# Mutating a minibinder against a C-type lectin domain-containing protein

The target was a C-type lectin domain-containing protein from Eupercaria.

Target sequence: MENGTMQTHHFVPFYCFSLTAVEVKKTWEGALEYCRETHTDLTTLQSDTEQLLTLSEIRHDHITGRVWIGLRFLGDHWLWVNGDPMVYENWRQGDQEHQCPLRKRCGALTKEGHWENWDCGEELHFISLAMRTV

Starting binder sequence: MLKIFIEPKKAENPILGAKFIVYESEDGKKKYLKKPKIYSYNKETDETKVIKEYDDIEIDLDATEEEIIKIAKKIAEENGFEDIKVIPIR

Predicted complex (target, then binder):
Amino acid sequence: MENGTMQTHHFVPFYCFSLTAVEVKKTWEGALEYCRETHTDLTTLQSDTEQLLTLSEIRHDHITGRVWIGLRFLGDHWLWVNGDPMVYENWRQGDQEHQCPLRKRCGALTKEGHWENWDCGEELHFISLAMRTV
Amino acid sequence: MLKIFIEPKKAENPILGAKFIVYESEDGKKKYLKKPKIYSYNKETDETKVIKEYDDIEIDLDATEEEIIKIAKKIAEENGFEDIKVIPIR
């Protein structure tokens, strides 16, 4: 609350979590560091439901550009930086660039709800995820 | 399970990297870096080659993430990595 960002609390059975659209723009690595310094992480997207909740948060915070999420290409595949499994994909339809990226090795979520590989050095808003025990 | 990736900050093809996986023994009495790997990824062929693979490296059971990262950085530097970025996967 004190950081000037809107927070929402979401329930799934047996879990509570909080999504925050952080109003400061940072590089992907800067965003990760910010989240980890505040004991959160860049968000993951594991289902259509989580996708919709995240888009709702972005809309309510008046973010008009793409945002960083916890996707990073490392080694020879994409992974979630918080260790979540890659069991859900929502890359922009028809986009093949993410399969073998050289420069654009970080994942961003567009306002239309698709993932795009993007230049990790660009400064974007980002979505943090906290798992909370109430 | 902690994983640590180390890559040079400057991306060149092939993309050089080091991968470290923290593993605990079944009895919980030992902790290891599981067969650390130095790899090369060629974006033009979409091929990954393991350049070097270490045997498991025993580490202190109570090693912190920061201590583990220091070990990983040392191994990467011994393999010629300079000006690196470290990405922990938790």

All structures and binding outcomes described here were predicted by computation, and none was measured in an assay.

## Round 1: Ala11 and Lys43

With phenylalanine in place of Ala11 and leucine in place of Lys43, the binder's predicted affinity stayed about where it was. Both loop positions faced target Leu102. Phe11 rested against it where alanine had only grazed it, and Leu43 kept the contact that lysine had made. These hydrophobic pairings brought no evident gain, so the starting design remained the parent sequence.

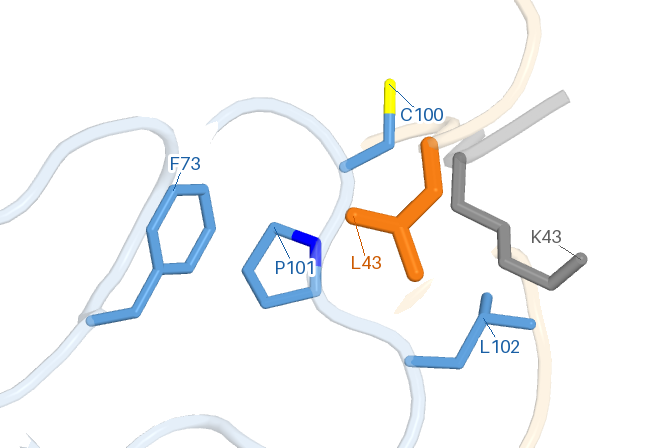
Leucine (orange) in place of binder Lys43 (gray), with target Phe73, Cys100, Pro101 and Leu102 in blue. The close-ups each come from a single predicted structure, whose polar contacts are dashed; the text counts only contacts that most of the models share.

## Round 2: Ala11, Asp46 and Glu82

Given phenylalanine in place of Ala11, asparagine in place of Asp46 and lysine in place of Glu82, the binder was predicted to be an essentially unchanged partner. Phe11 now lay against target Arg105, and binder Ile87 reached target Glu29, while position 46 in strand 5 lost its contact with target Cys100. Loop position 82 had no stable contact with either charge. The mutations were dropped.

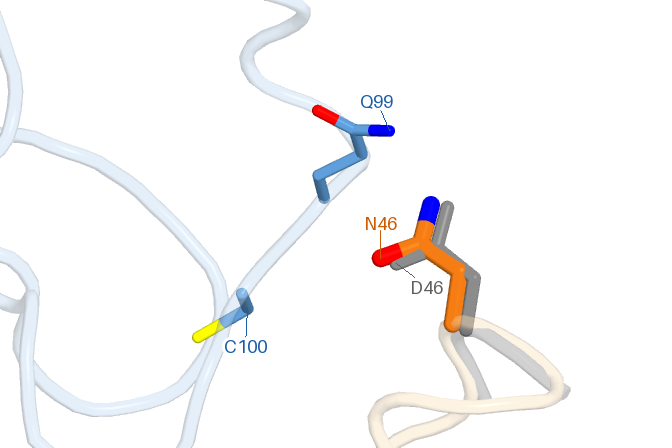
Asparagine in place of binder Asp46, with target Gln99 and Cys100.

## Round 3: Phe5 and Glu7

Incorporating arginine in place of Phe5 and glutamine in place of Glu7 greatly reduced predicted affinity. In strand 1 of the parent sequence, Phe5 packed against target Leu74 and Leu79, and Glu7 formed a salt bridge with target Arg105. The variant could not be placed reliably on the target. A charge beside the leucines and the loss of the acid were both plausible causes.

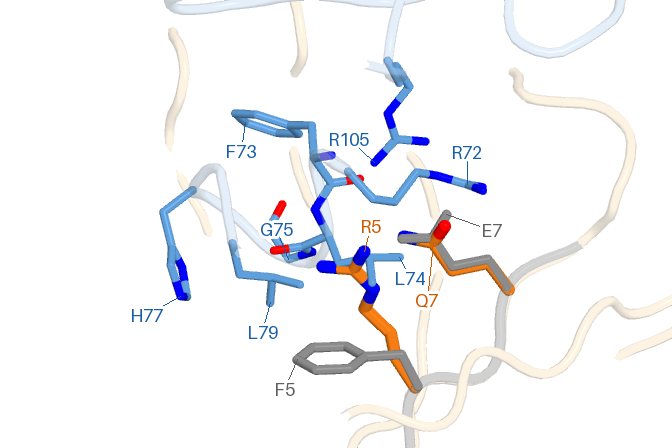
Arginine and glutamine in place of binder Phe5 and Glu7, overlaid on the parent pose with target Leu74, Leu79 and Arg105.

## Round 4: Glu7, Glu12 and Asp46

Aspartate in place of Glu7, valine in place of Glu12 and tyrosine in place of Asp46 made the modelled binder stick far less tightly. No dependable binding geometry emerged. The shorter Asp7 may have struggled to reach target Arg105, or tyrosine may have crowded target Cys100. Binder Glu12, in a loop, had only brushed target Leu102.

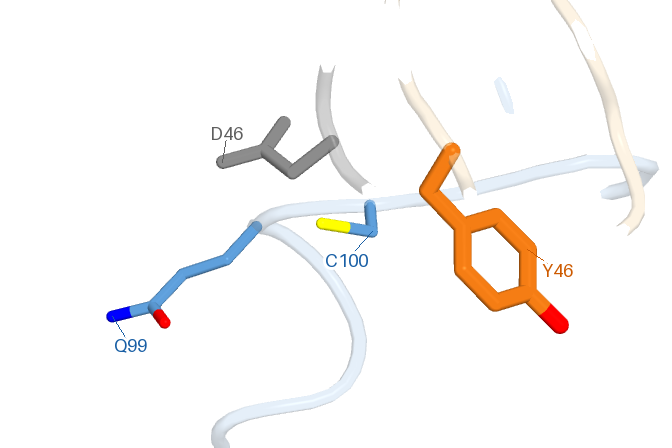
Tyrosine in place of binder Asp46, overlaid on the parent pose with target Gln99 and Cys100.

## Round 5: Phe5, Lys85 and Ile89

Predicted binding with alanine in place of Phe5, isoleucine in place of Lys85 and leucine in place of Ile89 was weaker. In strand 6, Lys85 had formed a salt bridge with target Glu29, and Ile89 had covered target Leu79 and Val81. The new arrangement was uncertain, but losing the charge pair or the Phe5 ring could have accounted for the decline.

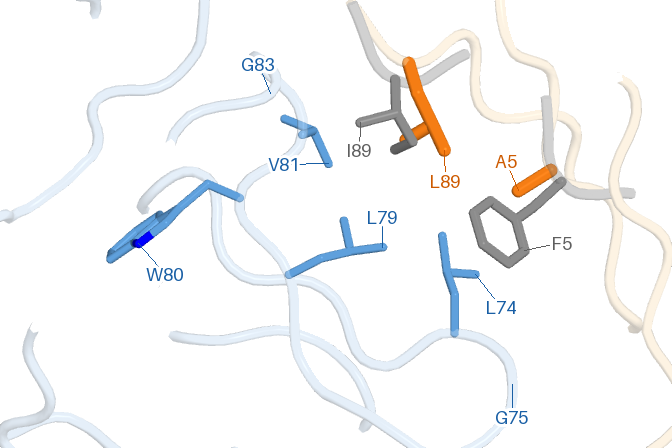
Leucine and alanine in place of binder Ile89 and Phe5, with target Leu74, Leu79 and Val81.

## Round 6: Tyr39 and Ile89

With serine in place of Tyr39 and tryptophan in place of Ile89, computed affinity fell sharply. Tyr39, in strand 4, had lain against target Gly75 and hydrogen-bonded to its backbone. Serine was perhaps too short to do likewise, and tryptophan perhaps too bulky beside target Leu79 and Val81, although no trustworthy complex was available to show either.

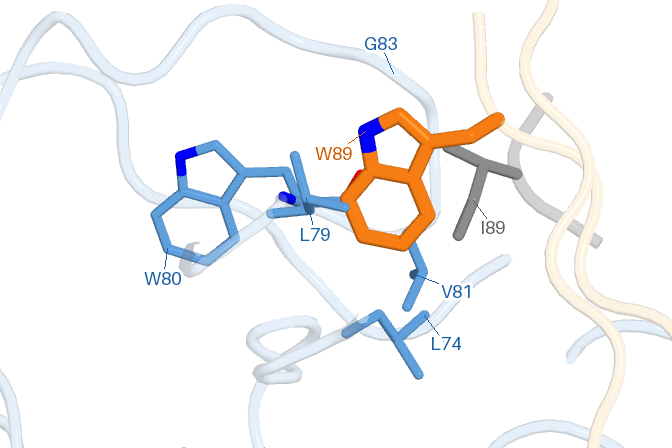
Tryptophan in place of binder Ile89, with target Leu79, Trp80 and Val81.

## Round 7: Ala11, Lys43 and Thr48

Given tyrosine in place of Ala11, leucine in place of Lys43 and isoleucine in place of Thr48, the binder became a far tighter predicted partner. Where alanine had scarcely met the target, Tyr11 hydrogen-bonded to target Arg72, made a backbone hydrogen bond with Arg103 and packed against Arg103 and Arg105. Leu43 kept the contact with target Leu102 and added Arg103. In strand 5, Ile48 gave up threonine's hydrogen bond to target Asp76 but packed against both Gly75 and Asp76. Binder Glu7 lost its salt bridge with target Arg105.

Leu43 with Phe11 had made little difference in round 1, which suggested that the tyrosine hydroxyl, Ile48 or both mattered here. This variant became the parent sequence.

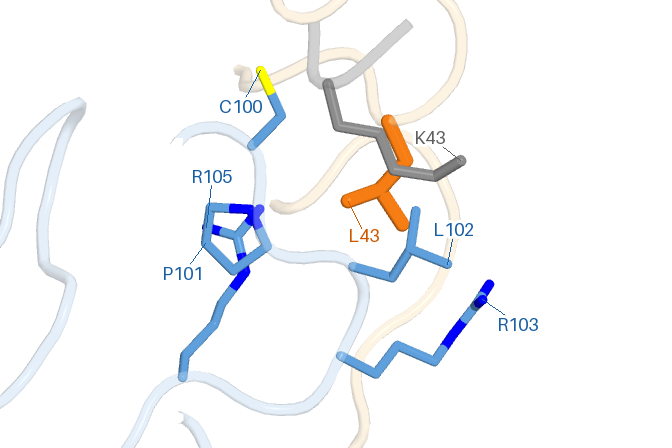
Leucine in place of binder Lys43, with target Leu102, Arg103 and Arg105.

## Round 8: Phe5 and Glu12

Incorporating methionine in place of Phe5 and isoleucine in place of Glu12 reduced predicted affinity steeply and left the binding mode unresolved. Flexible methionine may have replaced the ring poorly beside target Leu74. Glu12 had only skimmed target Arg103, but its charge could have suited that basic region.

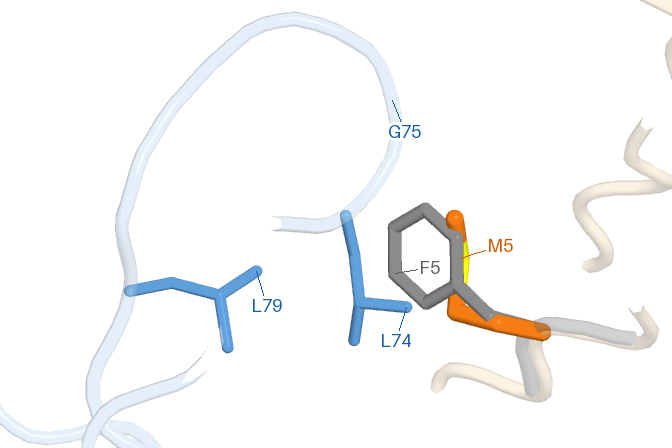
Methionine in place of binder Phe5, overlaid on the parent pose with target Leu74, Gly75 and Leu79.

## Round 9: Phe5 and Ile87

Leucine in place of Phe5 and proline in place of Ile87 made the binder stick much less tightly in the prediction. Ile87 had nestled against target Trp28, Arg72 and Leu74, whereas the variant had no reliable placement. Proline lacks a backbone amide hydrogen and may have disturbed strand 6, but its effect could not be separated from that of Leu5.

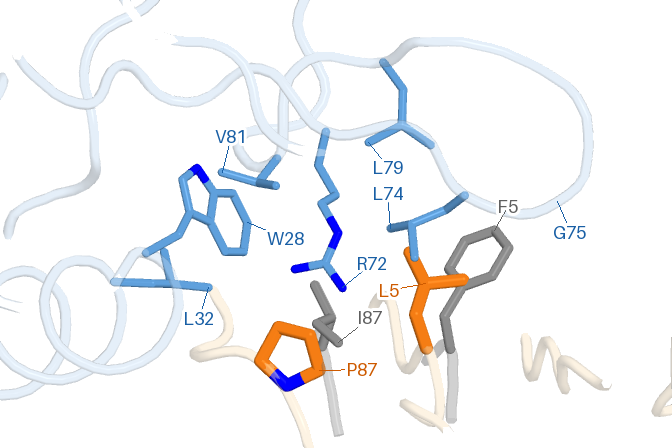
Proline and leucine in place of binder Ile87 and Phe5, overlaid on the parent pose with target Trp28, Arg72 and Leu74.

## Round 10: Tyr39, Lys85 and Arg90

Modelled binding with asparagine in place of Tyr39, arginine in place of Lys85 and glutamine in place of Arg90 was far weaker. The terminal Arg90 had packed against target Arg36 despite their like charges and shared a backbone hydrogen bond with target Val81. Any relief of repulsion was apparently outweighed, possibly by disturbed contacts at target Gly75 or Glu29, but the complex was too uncertain to tell.

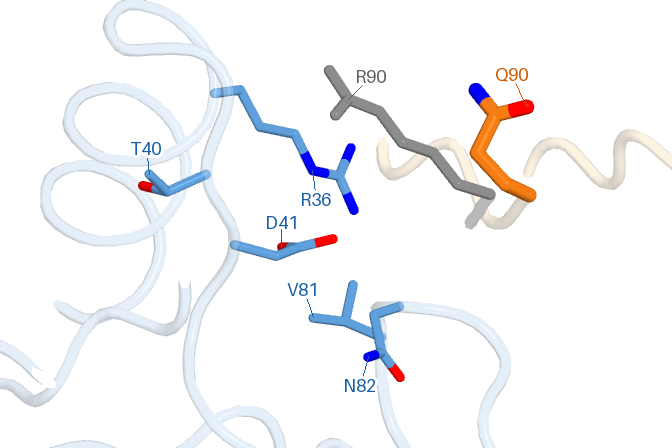
Glutamine in place of binder Arg90, with target Arg36, Val81 and Asn82.

## Round 11: Tyr11, Glu12 and Asp46

With phenylalanine in place of Tyr11, leucine in place of Glu12 and alanine in place of Asp46, predicted affinity fell greatly, and no convincing complex formed. Phenylalanine lacked the hydroxyl that presumably bonded to target Arg72. The other mutations removed acids near target Arg103 and Cys100 and may also have contributed.

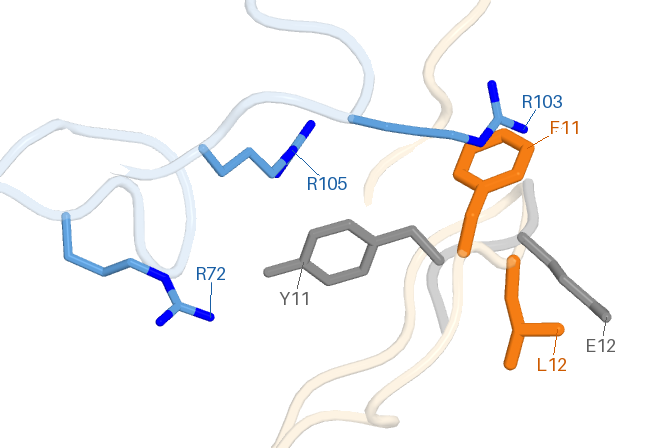
Phenylalanine and leucine in place of binder Tyr11 and Glu12, overlaid on the parent pose with target Arg72, Arg103 and Arg105.

## Round 12: Glu12 and Lys85

Given methionine in place of Glu12 and arginine in place of Lys85, the binder was predicted to be a far looser partner. Arg85 kept the salt bridge with target Glu29 and added packing there, still close to the like charge of target Arg72. Met12 made no lasting contact, and binder Tyr41 lost its packing against target Arg105. These modest changes did not readily explain so large a drop.

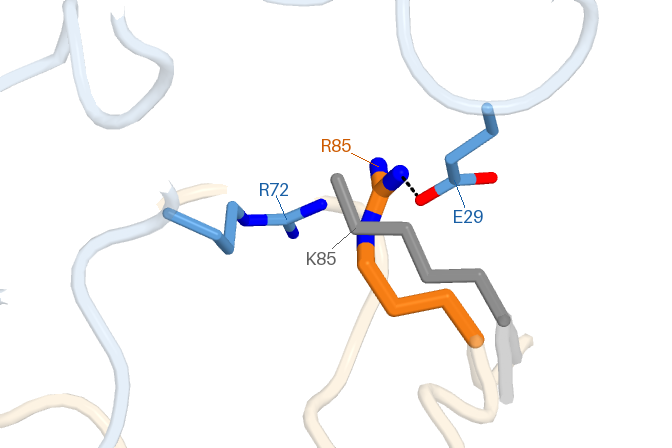
Arginine in place of binder Lys85, with target Glu29 and Arg72.

## Round 13: Tyr11, Glu12 and Leu43

Incorporating phenylalanine in place of Tyr11, tyrosine in place of Glu12 and glutamine in place of Leu43 reduced computed affinity. Phe11 still touched target Arg105 but lost the hydrogen bonds to Arg72 and Arg103. Tyr12 found no steady partner, and Gln43 retained only target Leu102. Target Arg105 regained its salt bridge with binder Glu7 while parting from binder Tyr41. The loss of contacts with target Arg72 and Arg103 was a plausible cause.

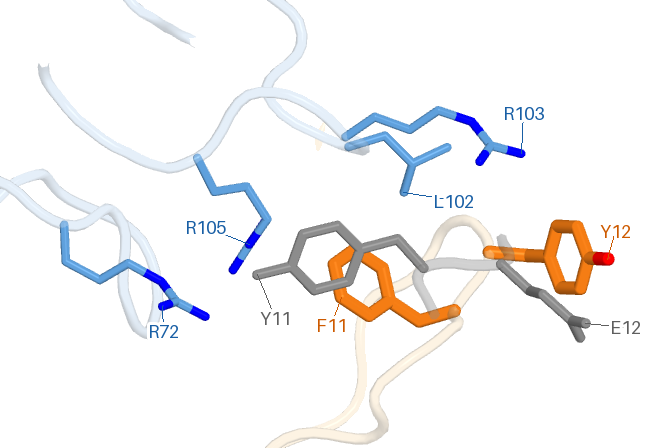
Phenylalanine and tyrosine in place of binder Tyr11 and Glu12, with target Arg72, Leu102, Arg103 and Arg105.

## Round 14: Phe5 and Ile15

Proline in place of Phe5 and threonine in place of Ile15 made the modelled binder stick far less tightly, with no well-defined position on the target. Proline removed the aromatic ring and may have distorted strand 1. In strand 2, threonine offered less nonpolar surface where Ile15 had leaned on target Arg105.

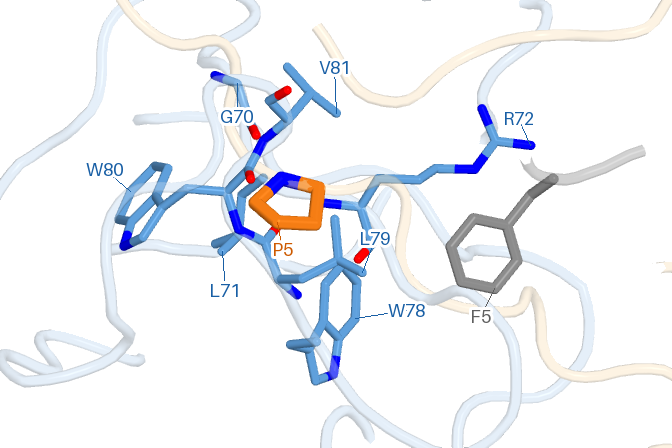
Proline in place of binder Phe5, overlaid on the parent pose with target Arg72, Leu79 and Val81.

## Round 15: Asp46 and Ile89

Predicted binding with asparagine in place of Asp46 and valine in place of Ile89 was stronger. Asn46 still met target Cys100, and Val89 still met target Leu79 and Val81, so those contacts did not explain the gain. Valine, smaller but also β-branched, may have fitted more easily, although neither mutation was tested alone. Both were carried into the new parent sequence.

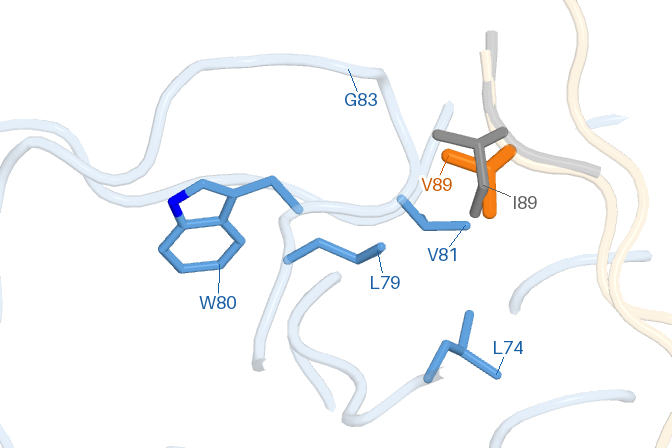
Valine in place of binder Ile89, with target Leu79, Trp80 and Val81.

## Round 16: Tyr11 and Pro14

With phenylalanine in place of Tyr11 and isoleucine in place of Pro14, predicted affinity fell sharply, and the variant's placement was unreliable. The hydrogen bond to target Arg72 was presumably lost again. Pro14 had made no stable target contact but may have shaped the loop carrying Tyr11. The parent sequence was retained.

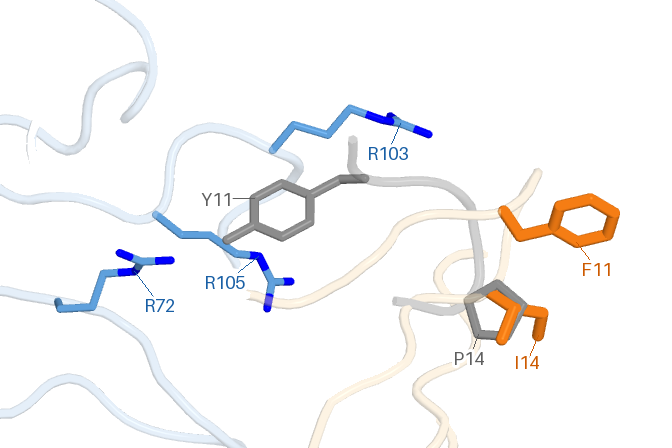
Phenylalanine and isoleucine in place of binder Tyr11 and Pro14, overlaid on the parent pose with target Arg72, Arg103 and Arg105.

## Final design and target preferences

The best design came from round 15 and carried Tyr11, Leu43, Asn46, Ile48 and Val89. Its interface was modelled with confidence, and its predicted binding was far stronger than at the start.

Final binder sequence: MLKIFIEPKKYENPILGAKFIVYESEDGKKKYLKKPKIYSYNLETNEIKVIKEYDDIEIDLDATEEEIIKIAKKIAEENGFEDIKVIPVR

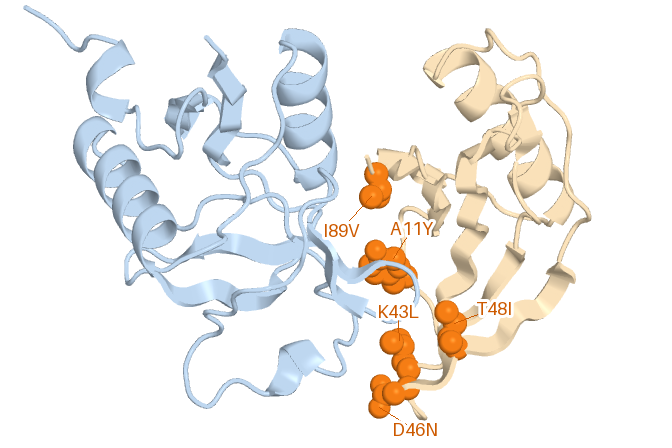
The final complex, with the target pale blue, the binder pale orange and side chains that differ from the start as orange spheres.

The predictions favored tyrosine at binder position 11, offering both a ring and a hydroxyl to the cluster of target Arg72, Arg103 and Arg105. They favored it together with aliphatic Leu43 at target Leu102 and Ile48 at target Gly75 and Asp76. The target's hydrophobic patch of Leu74, Leu79 and Val81 was best served by the binder's aromatic Phe5 and β-branched Ile87 and Val89. The preferred binder also set Tyr39 against target Gly75, Tyr41 against target Phe73, neutral Asn46 against target Cys100 and positive Lys85 against target Glu29. Its Pro88 and Arg90 added backbone hydrogen bonds to target Arg36 and Val81.

The predictions disfavored variants that replaced binder Phe5, Tyr39 or Lys85, removed the Tyr11 hydroxyl or put proline in a strand. Every variant lacking Glu12 also fared worse, despite that residue's marginal contact. Because mutations always came in groups, these preferences for individual positions remained inferences.